# Reading a helical interface on a gene transfer agent protein

The surface to be covered is mostly helical and mostly greasy. Methionine, phenylalanine, alanine and valine side chains form an oily patch, acidic residues stand at its edges, and nearby loops expose backbone that can hydrogen-bond. The target is a gene transfer agent family protein from Sphingomonadaceae, perhaps only one domain of it. Gene transfer agents are phage-like particles that carry DNA between bacteria.

Every structure and outcome here is computed; none has been measured at the bench.

Target sequence: MHTNPHQSRSAVLENVFVHDGYFRLALRIGELITLQEKTGVGPYVLANRIVHGEWRVTDITETVRLALIGGGMGEQQAYDLVTRAITPGNLMTYAGLAGEALFAAIMGVDDEQPEAIDGEGDEDPFPQTPVD

Starting binder: MKLSKEEIEILIAEVERMLRTFDRFAEKFLEQMEESKDNPETLERAKEKFEFLAIWYDVTAEELENLKEELERLQ

Modelled complex:
Amino acid sequence: MHTNPHQSRSAVLENVFVHDGYFRLALRIGELITLQEKTGVGPYVLANRIVHGEWRVTDITETVRLALIGGGMGEQQAYDLVTRAITPGNLMTYAGLAGEALFAAIMGVDDEQPEAIDGEGDEDPFPQTPVD
Amino acid sequence: MKLSKEEIEILIAEVERMLRTFDRFAEKFLEQMEESKDNPETLERAKEKFEFLAIWYDVTAEELENLKEELERLQ
Repeated sequence: MHTNPHQSRSAVLENVFVHDGYFRLALRIGELITLQEKTGVGPYVLANRIVHGEWRVTDITETVRLALIGGGMGEQQAYDLVTRAITPGNLMTYAGLAGEALFAAIMGVDDEQPEAIDGEGDEDPFPQTPVD
Repeated sequence: MKLSKEEIEILIAEVERMLRTFDRFAEKFLEQMEESKDNPETLERAKEKFEFLAIWYDVTAEELENLKEELERLQ
């Protein structure tokens, strides 16, 4: 068993309530590409559409489904959960979650480790090769 | 809203979690704006992220207020 001694990274949502359980949500580059194909717009446009209440149903269902997959759930399980969880009566709740997952994924690329500036011996000695 | 007290409490906890997510990003965007003062393109992107965050925060905070009011009505 791998313990998780701290909260998720900025791009990963931990302990997210979905329907009747708690799950991990993350949209990695593969899920974002698939989401772009499914919705017809880039992730930033999609997130902006969602926050302004201009979402389509598939914007919500596909974002949550793919985020469950990116968080580690199998594709079949994610489809089944979203199909049971998201209904016309609760779309607003899941619109908020979809938006949060997108926001975290888009903005989480800025959650990087500190890097050595002067080439410390325990990292890549040529991090600033100008030709590259 | 026809939710039970328990269901509203669960939703409040979820919305509070979402606000904590946005708080974390707000701190990062402020850091980026300070670090990017000499790079106009990067600074403008950080400002756009912060403005977008503000919209998300306002919508989420309003939802929290609505849920708390409904919970008080059931008590």

The binder is a 75-residue minibinder with two helices. On helix 1, the binder's Arg17 forms a salt bridge with the target's Glu100, while Phe22 and Phe25 rest against the target's Phe103. On helix 2, the binder's Phe52, Leu53 and Trp56 also meet Phe103, and Ile55 covers Val51. Each mutant below is compared with the best design so far, which at first is this one.

## Arg17Tyr + Phe52Met + Ile55Thr

Swap in Arg17Tyr + Phe52Met + Ile55Thr and the binder ends up, by prediction, a far weaker binder. The best design so far stays as it was. Arg17 on helix 1 touches the target's Val16 and pairs with Glu100; on helix 2, Phe52 spans Tyr44, Ala47, Asn48, Phe103 and Met107, and Ile55 covers Val51. No reliable bound arrangement emerges for the mutant, so there are no new contacts to read. One likely factor is that tyrosine lacks the positive charge that answers Glu100.

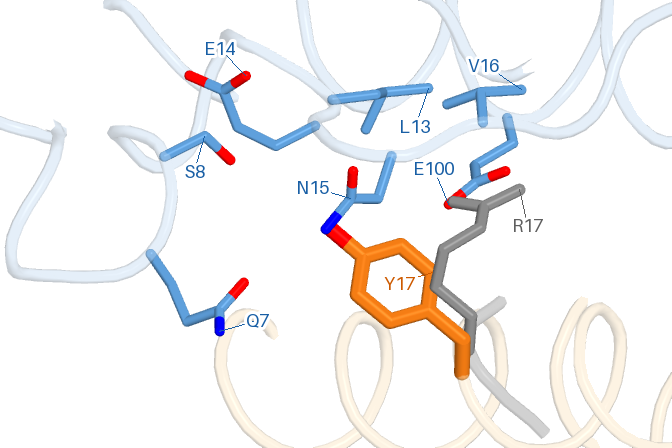
Arg17Tyr laid onto the earlier design's pose, near the target's Val16 and Glu100, with the old side chain gray, the new one orange and target residues blue. Dashes in these pictures mark polar contacts in a single prediction; the text follows the consensus of the predictions, so the two can differ.

## Met18Asn + Arg24Tyr + Phe52His

If we introduce Met18Asn + Arg24Tyr + Phe52His, what we will see is much looser binding, according to the model. The best design so far is unchanged. Met18 on helix 1 lies against the target's Gly96 and Glu100, Arg24 only grazes Ser10, and Phe52 is the broad helix 2 contact described above. Again the mutant has no dependable pose. Histidine is more polar than phenylalanine, which may suit the oily surroundings of position 52 poorly, but three replacements arrive together and none can be singled out.

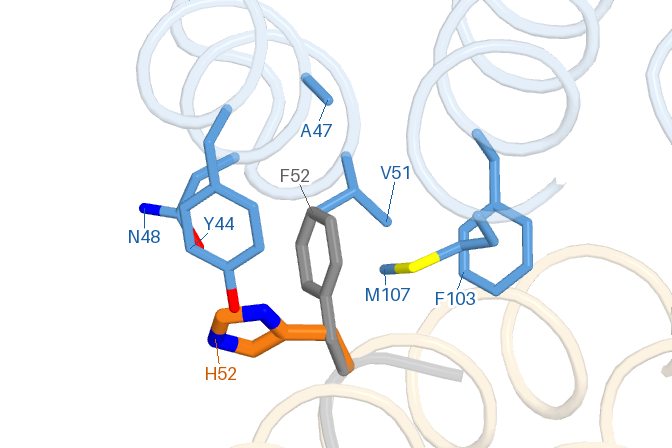
Phe52His laid onto the earlier design's pose, near the target's Tyr44, Ala47, Phe103 and Met107.

## Leu11Gln + Met18Gln + Glu63His

In the Leu11Gln + Met18Gln + Glu63His variant, predicted recognition of the target is far better, and this mutant becomes the best design so far. Leu11, on helix 1, has only a marginal contact with the target's Thr93; Gln11 hydrogen-bonds to Thr93 and to the backbone of Gly89. Gln18 keeps Gly96 and gains a hydrogen bond to the backbone of Thr93. Glu63, near the end of helix 2, has no steady contact, whereas His63 rests on Met92 and hydrogen-bonds to Thr93, side chain and backbone. The likely reason is that polar side chains now meet polar groups of the target. The pose also shifts, and the three replacements cannot be ranked.

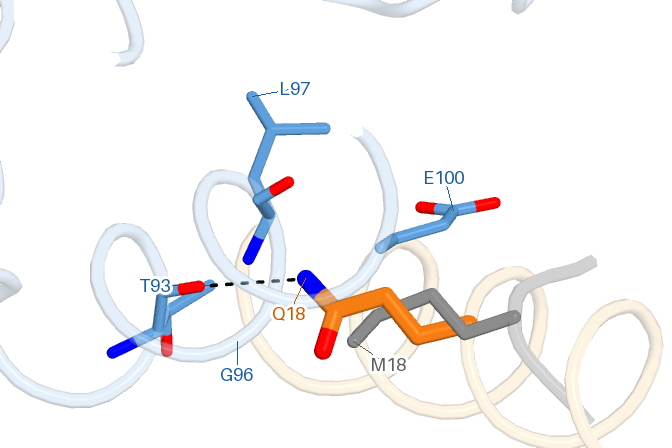
Met18Gln near the target's Thr93, Gly96 and Glu100.

## Thr21Arg + Phe25Tyr + Ile55Val

Swap in Thr21Arg + Phe25Tyr + Ile55Val and the binder ends up a weaker binder, at least in the prediction. The best design so far is kept. Thr21, on helix 1, hydrogen-bonds to the target's Glu100; Arg21 forms a salt bridge there instead, but Arg17 loses its own. The charge pairing seems to have moved rather than grown. Tyr25 also hydrogen-bonds to Glu100, yet gives up Phe25's contacts with Phe103 and Ala104. On helix 2, Val55 still covers Val51.

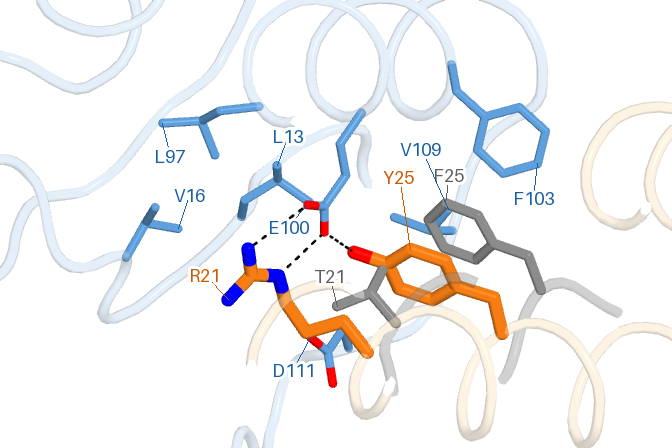
Thr21Arg and Phe25Tyr near the target's Glu100, Phe103, Val109 and Asp111.

## Arg17Tyr + Phe25Asn

If we introduce Arg17Tyr + Phe25Asn, what we will see is much looser predicted binding. The best design so far stands. Both positions are on helix 1: Arg17 pairs with the target's Glu100, and Phe25 lies on Phe103, Ala104 and Val109. No trustworthy pose appears for the mutant. Losing a positive charge beside Glu100 and an oily ring beside Phe103 probably both hurt, though their shares cannot be separated.

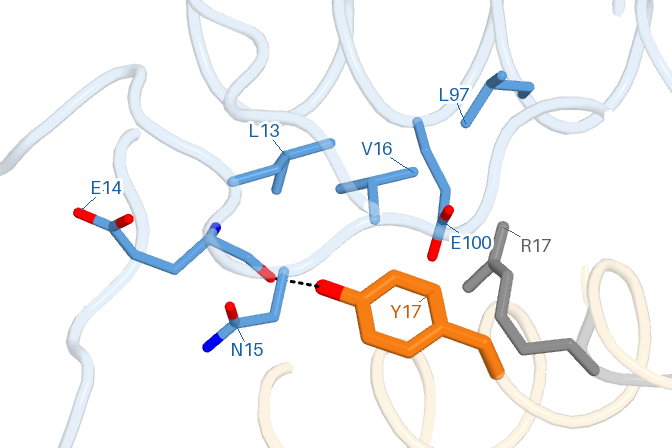
Arg17Tyr near the target's Val16, Leu97 and Glu100.

## Asn39His + Glu41Asp + Ile55Phe

In the Asn39His + Glu41Asp + Ile55Phe variant, recognition of the target is expected to be poorer, so the best design so far remains. Positions 39, in the loop, and 41, at the start of helix 2, have no steady target contact before or after. Phe55 keeps Val51 and adds His52. Meanwhile Phe52 loses Ala47 and Trp56 loses Ile50, perhaps because the larger ring at 55 disturbs its neighbors.

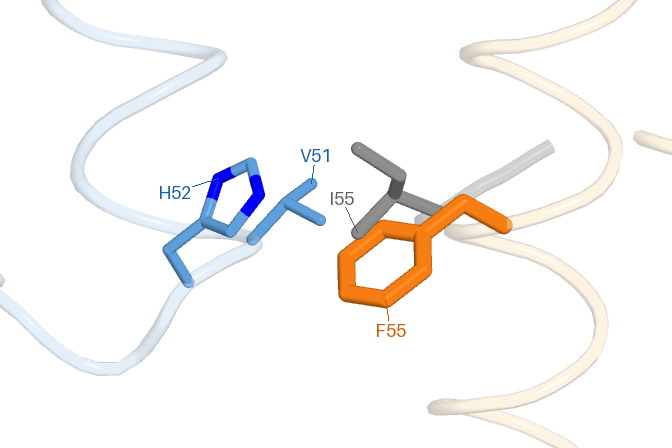
Ile55Phe near the target's Val51 and His52.

## Phe22Met + Phe25Val

Swap in Phe22Met + Phe25Val and the binder ends up a far weaker binder, as modelled. The best design so far does not change. On helix 1, Phe22 rests on the target's Glu100 and Phe25 on Phe103, Ala104 and Val109. Met22 has no steady contact, and Val25 keeps only a faint one with Phe103. Trp56 picks up Glu100 as the pose shifts, but that evidently does not compensate. Valine's smaller side chain probably covers too little of the oily patch.

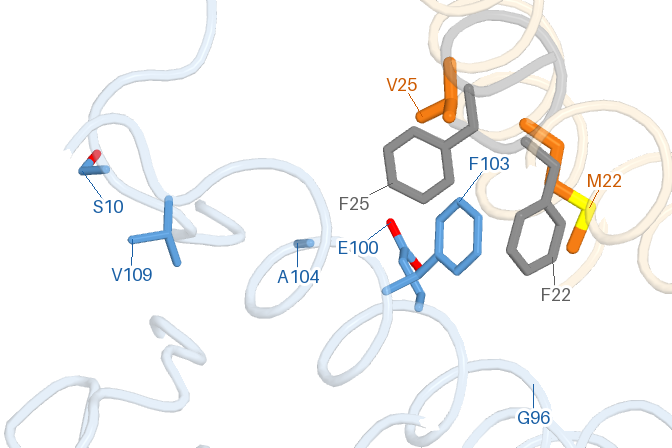
Phe22Met and Phe25Val near the target's Glu100, Phe103, Ala104 and Val109.

## Thr42Arg + Phe52Val

If we introduce Thr42Arg + Phe52Val, what we will see is tighter predicted binding, and this mutant becomes the best design so far. Residue 42, on helix 2, has no steady contact in either version. Phe52 touches Tyr44, Ala47, Asn48, Val51 and Phe103, while Val52 touches only Met107. Local contacts therefore do not explain the gain. Elsewhere the pose shifts: Lys28 forms a salt bridge with the target's Asp111, Gln18 reaches Glu100 and Met1 reaches Pro88. These may contribute.

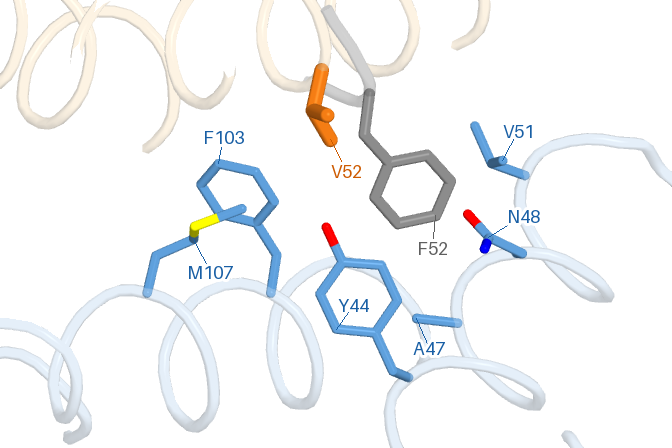
Phe52Val near the target's Tyr44, Ala47, Val51, Phe103 and Met107.

## Phe25Met + Lys49Ser

In the Phe25Met + Lys49Ser variant, predicted recognition of the target is poorer. The best design so far is retained. Met25, on helix 1, keeps Phe103 and Met107 and trades Ala104 for Glu100. On helix 2, Lys49 has a salt bridge with the target's Asp111 and lies against Met107 and Asp110; Ser49 keeps only weak contact with Tyr44 and Phe103. Losing the positive charge near these acids is a plausible cost, although Phe22 also loses Glu100 and Phe103.

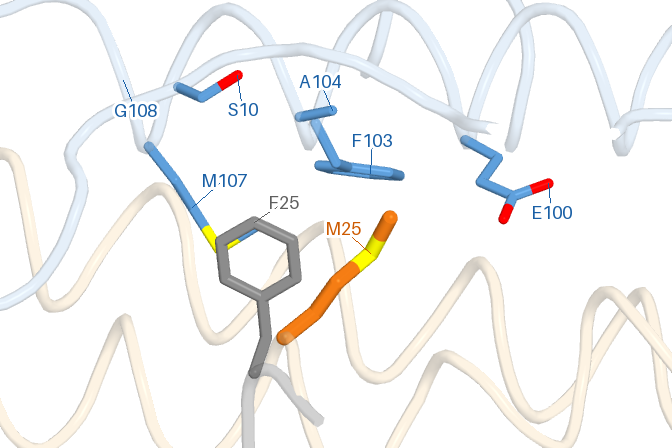
Phe25Met near the target's Glu100, Phe103, Ala104 and Met107.

## Lys28Arg + Thr60Leu

Swap in Lys28Arg + Thr60Leu and the binder ends up, by prediction, a weaker binder. The best design so far holds. Arg28, on helix 1, keeps the salt bridge to the target's Asp111 and adds Met107. Thr60, on helix 2, has no steady contact, and Leu60 only brushes Gly96. The direct contacts do not explain the loss. As the pose shifts, Gln18 loses Glu100, Gln32 loses a hydrogen bond to Asp111, and Lys49 loses Met107.

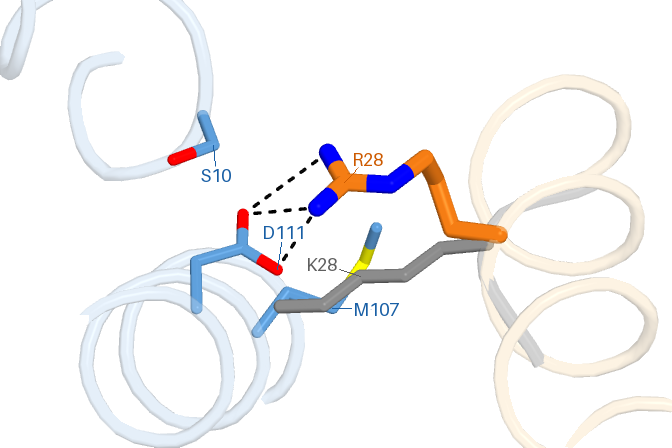
Lys28Arg, with the old binder laid onto the new pose, near the target's Ser10, Met107 and Asp111.

## Lys2Pro + Asp23Ala + Lys28Arg

If we introduce Lys2Pro + Asp23Ala + Lys28Arg, what we will see is looser binding in the model. The best design so far is untouched. Position 2, near the start of the chain, and position 23, on helix 1, have no steady target contact in either version. This time Arg28 loses the salt bridge to Asp111 and has only slight contact with Val109, Asp110 and Glu112. That lost charge pair may matter, but Met1, Gln18 and Phe22 lose contacts too.

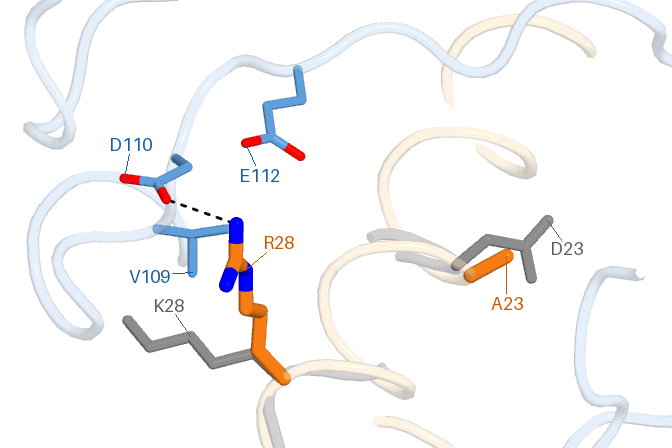
Asp23Ala and Lys28Arg, with the old binder laid onto the new pose, near the target's Val109, Asp110 and Glu112.

## Phe29Tyr + Trp56Phe

In the Phe29Tyr + Trp56Phe variant, recognition of the target is predicted to be better, and this mutant becomes the best design so far. Tyr29, on helix 1, stays on Phe103, exchanges Met107 for Gly108, and hydrogen-bonds to the backbone of Gly108. Phe56, on helix 2, loses Ile50 but keeps Ala47, Val51, Gly99 and Phe103. Tyrosine's added polar group is a likely help, though the two replacements are not separated. Lys28 loses its salt bridge with Asp111, while Arg45 gains one with Asp110.

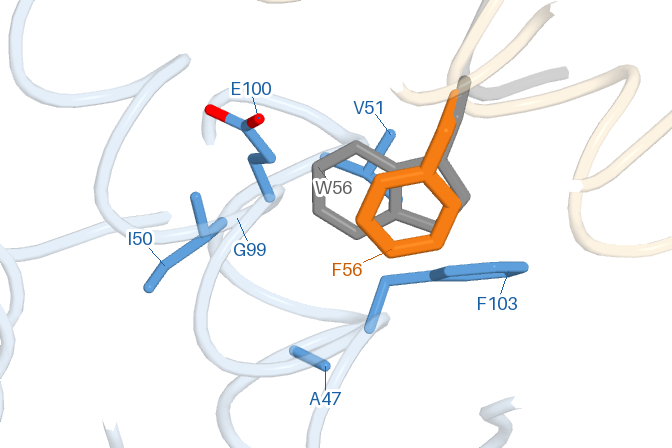
Trp56Phe near the target's Ala47, Ile50, Val51, Gly99 and Phe103.

## Glu14Met + Leu53Ala

Swap in Glu14Met + Leu53Ala and the binder ends up a weaker binder, the prediction suggests. The best design so far carries on. Glu14, on helix 1, lies on the target's Thr93 with its negative charge close to Glu100. Met14 removes that like charge and adds Tyr94. On helix 2, Ala53 still meets Phe103, but it is smaller than leucine and probably fills less of the oily patch. Arg17 also loses Val16, and Phe25 loses Ser10 and Gly108.

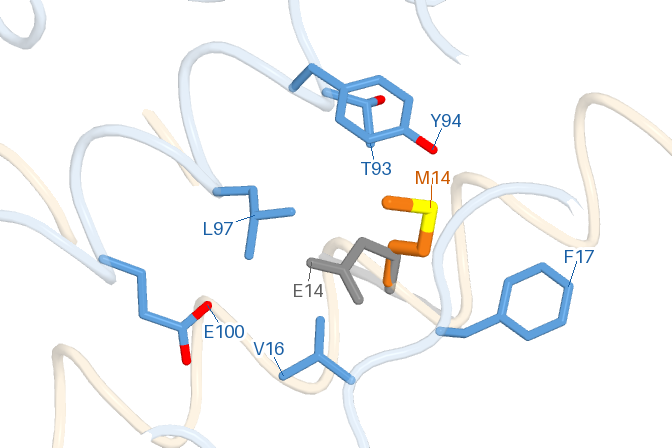
Glu14Met near the target's Thr93, Tyr94 and Glu100.

## Asp38Leu + Ile55Glu

If we introduce Asp38Leu + Ile55Glu, what we will see is steady predicted binding, about the same as before. The best design so far is not replaced. Loop residue 38 has no steady contact in either version. On helix 2, Ile55's oily contact with the target's Val51 gives way to a hydrogen bond from Glu55 to His52. One interaction seems to pay for the other.

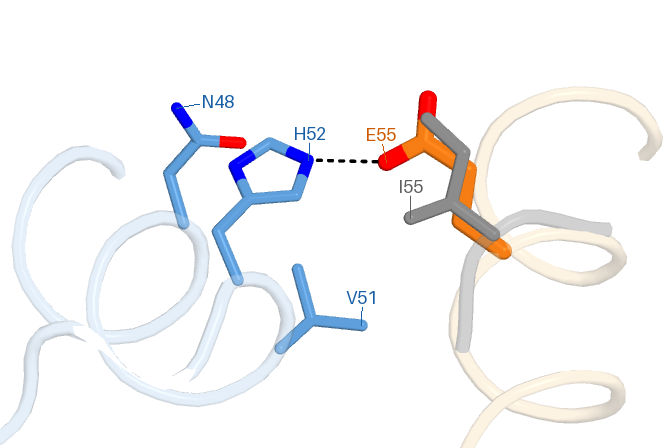
Ile55Glu near the target's Asn48, Val51 and His52.

## Leu3Tyr + Tyr29Ser + Phe56Trp

In the Leu3Tyr + Tyr29Ser + Phe56Trp variant, recognition of the target is poorer in the prediction, and the best design so far stays. Tyr3, near the start of the chain, keeps Gly89 and gains hydrogen bonds to its backbone and to Thr87. Trp56 regains Ile50 and adds Ala95. Ser29, however, keeps only a trace of contact with Met107, losing Phe103 and Gly108. Serine has no ring to lay on this oily surface, a likely cost that the added contacts do not offset.

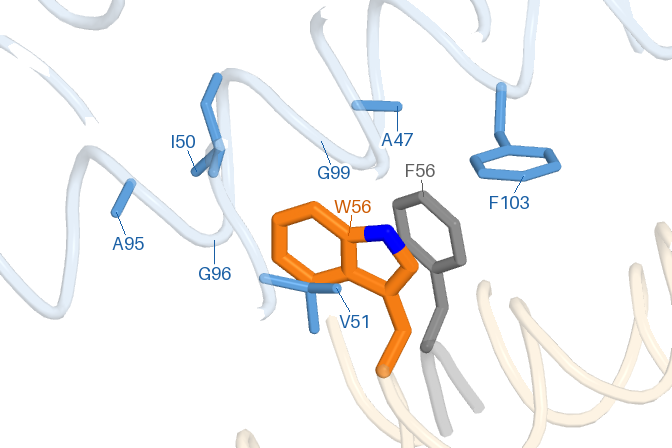
Phe56Trp near the target's Ala47, Ile50, Val51, Ala95, Gly99 and Phe103.

## Leu53Ala + Ile55Glu

Swap in Leu53Ala + Ile55Glu and the binder ends up a weaker binder, in computed terms. The best design so far is kept. Ala53 still touches Phe103, and Glu55 again hydrogen-bonds to His52. Because Ile55Glu makes little difference beside the non-contacting Asp38Leu, the smaller side chain at 53 is the likelier source of the loss. Phe25 also loses Ser10 and Gly108, and Gln18 loses Glu100.

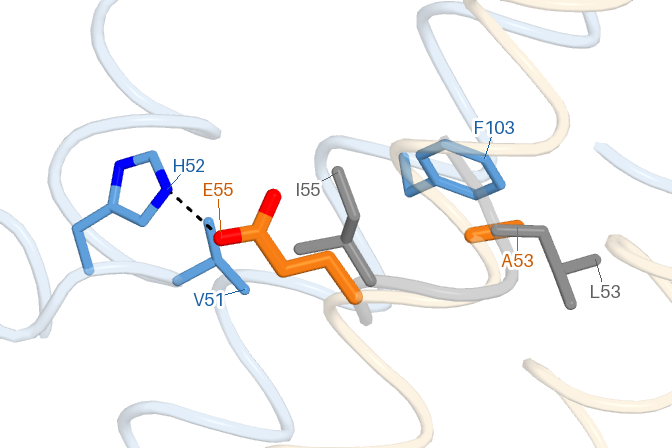
Leu53Ala and Ile55Glu near the target's Val51, His52 and Phe103.

## The final design

The overall best is the Phe29Tyr + Trp56Phe mutant, which also carries Leu11Gln, Met18Gln, Glu63His, Thr42Arg and Phe52Val. It is predicted to bind far better than the starting design.

Final binder: MKLSKEEIEIQIAEVERQLRTFDRFAEKYLEQMEESKDNPERLERAKEKFEVLAIFYDVTAEHLENLKEELERLQ

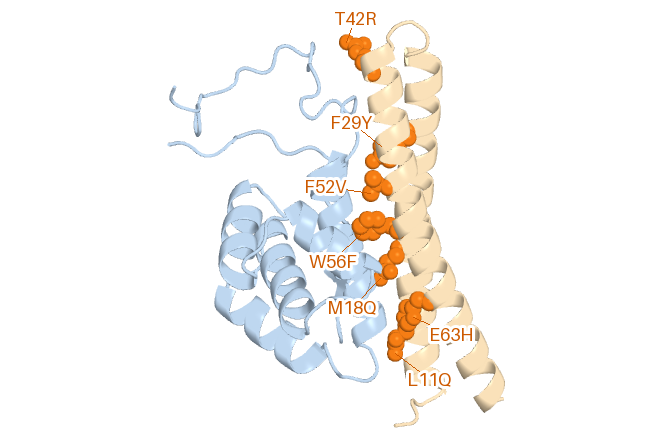
The whole final complex, with the target pale blue, the binder pale orange and the side chains that differ from the start shown as orange spheres.

## What this target wants from a binder

The predictions favor a greasy core around the target's Phe103. Binder positions 22 and 25 do best as phenylalanine: every mutant that changes them is predicted weaker, though always with another replacement present. Position 53 favors leucine over alanine. Position 56 accepts phenylalanine or tryptophan, with the preference unproven. Position 52 tolerates valine, while methionine and histidine appear only in much weaker mutants with other changes.

Around that core, charge and polarity need matching. Keep arginine at 17 to face Glu100; both mutants with tyrosine there fare far worse. Adding arginine at 21 is not a clear benefit. Lysine at 49 suits the nearby acids and Met107. Lysine at 28 is preferred to arginine so far, but its salt bridge with Asp111 is not essential, since the final design lacks it.

Along the edge near Gly89 and Thr93, the predictions favor glutamine at 11 and 18 and histidine at 63 as a set. Tyrosine at 29 combines a ring with a polar group, and serine looks like a poor substitute. Position 55 is more forgiving: isoleucine and glutamate appear about equal. The main things to avoid are shrinking the oily core, removing the charge that answers Glu100, and judging a replacement by its own contacts alone, because the rest of the pose often moves too.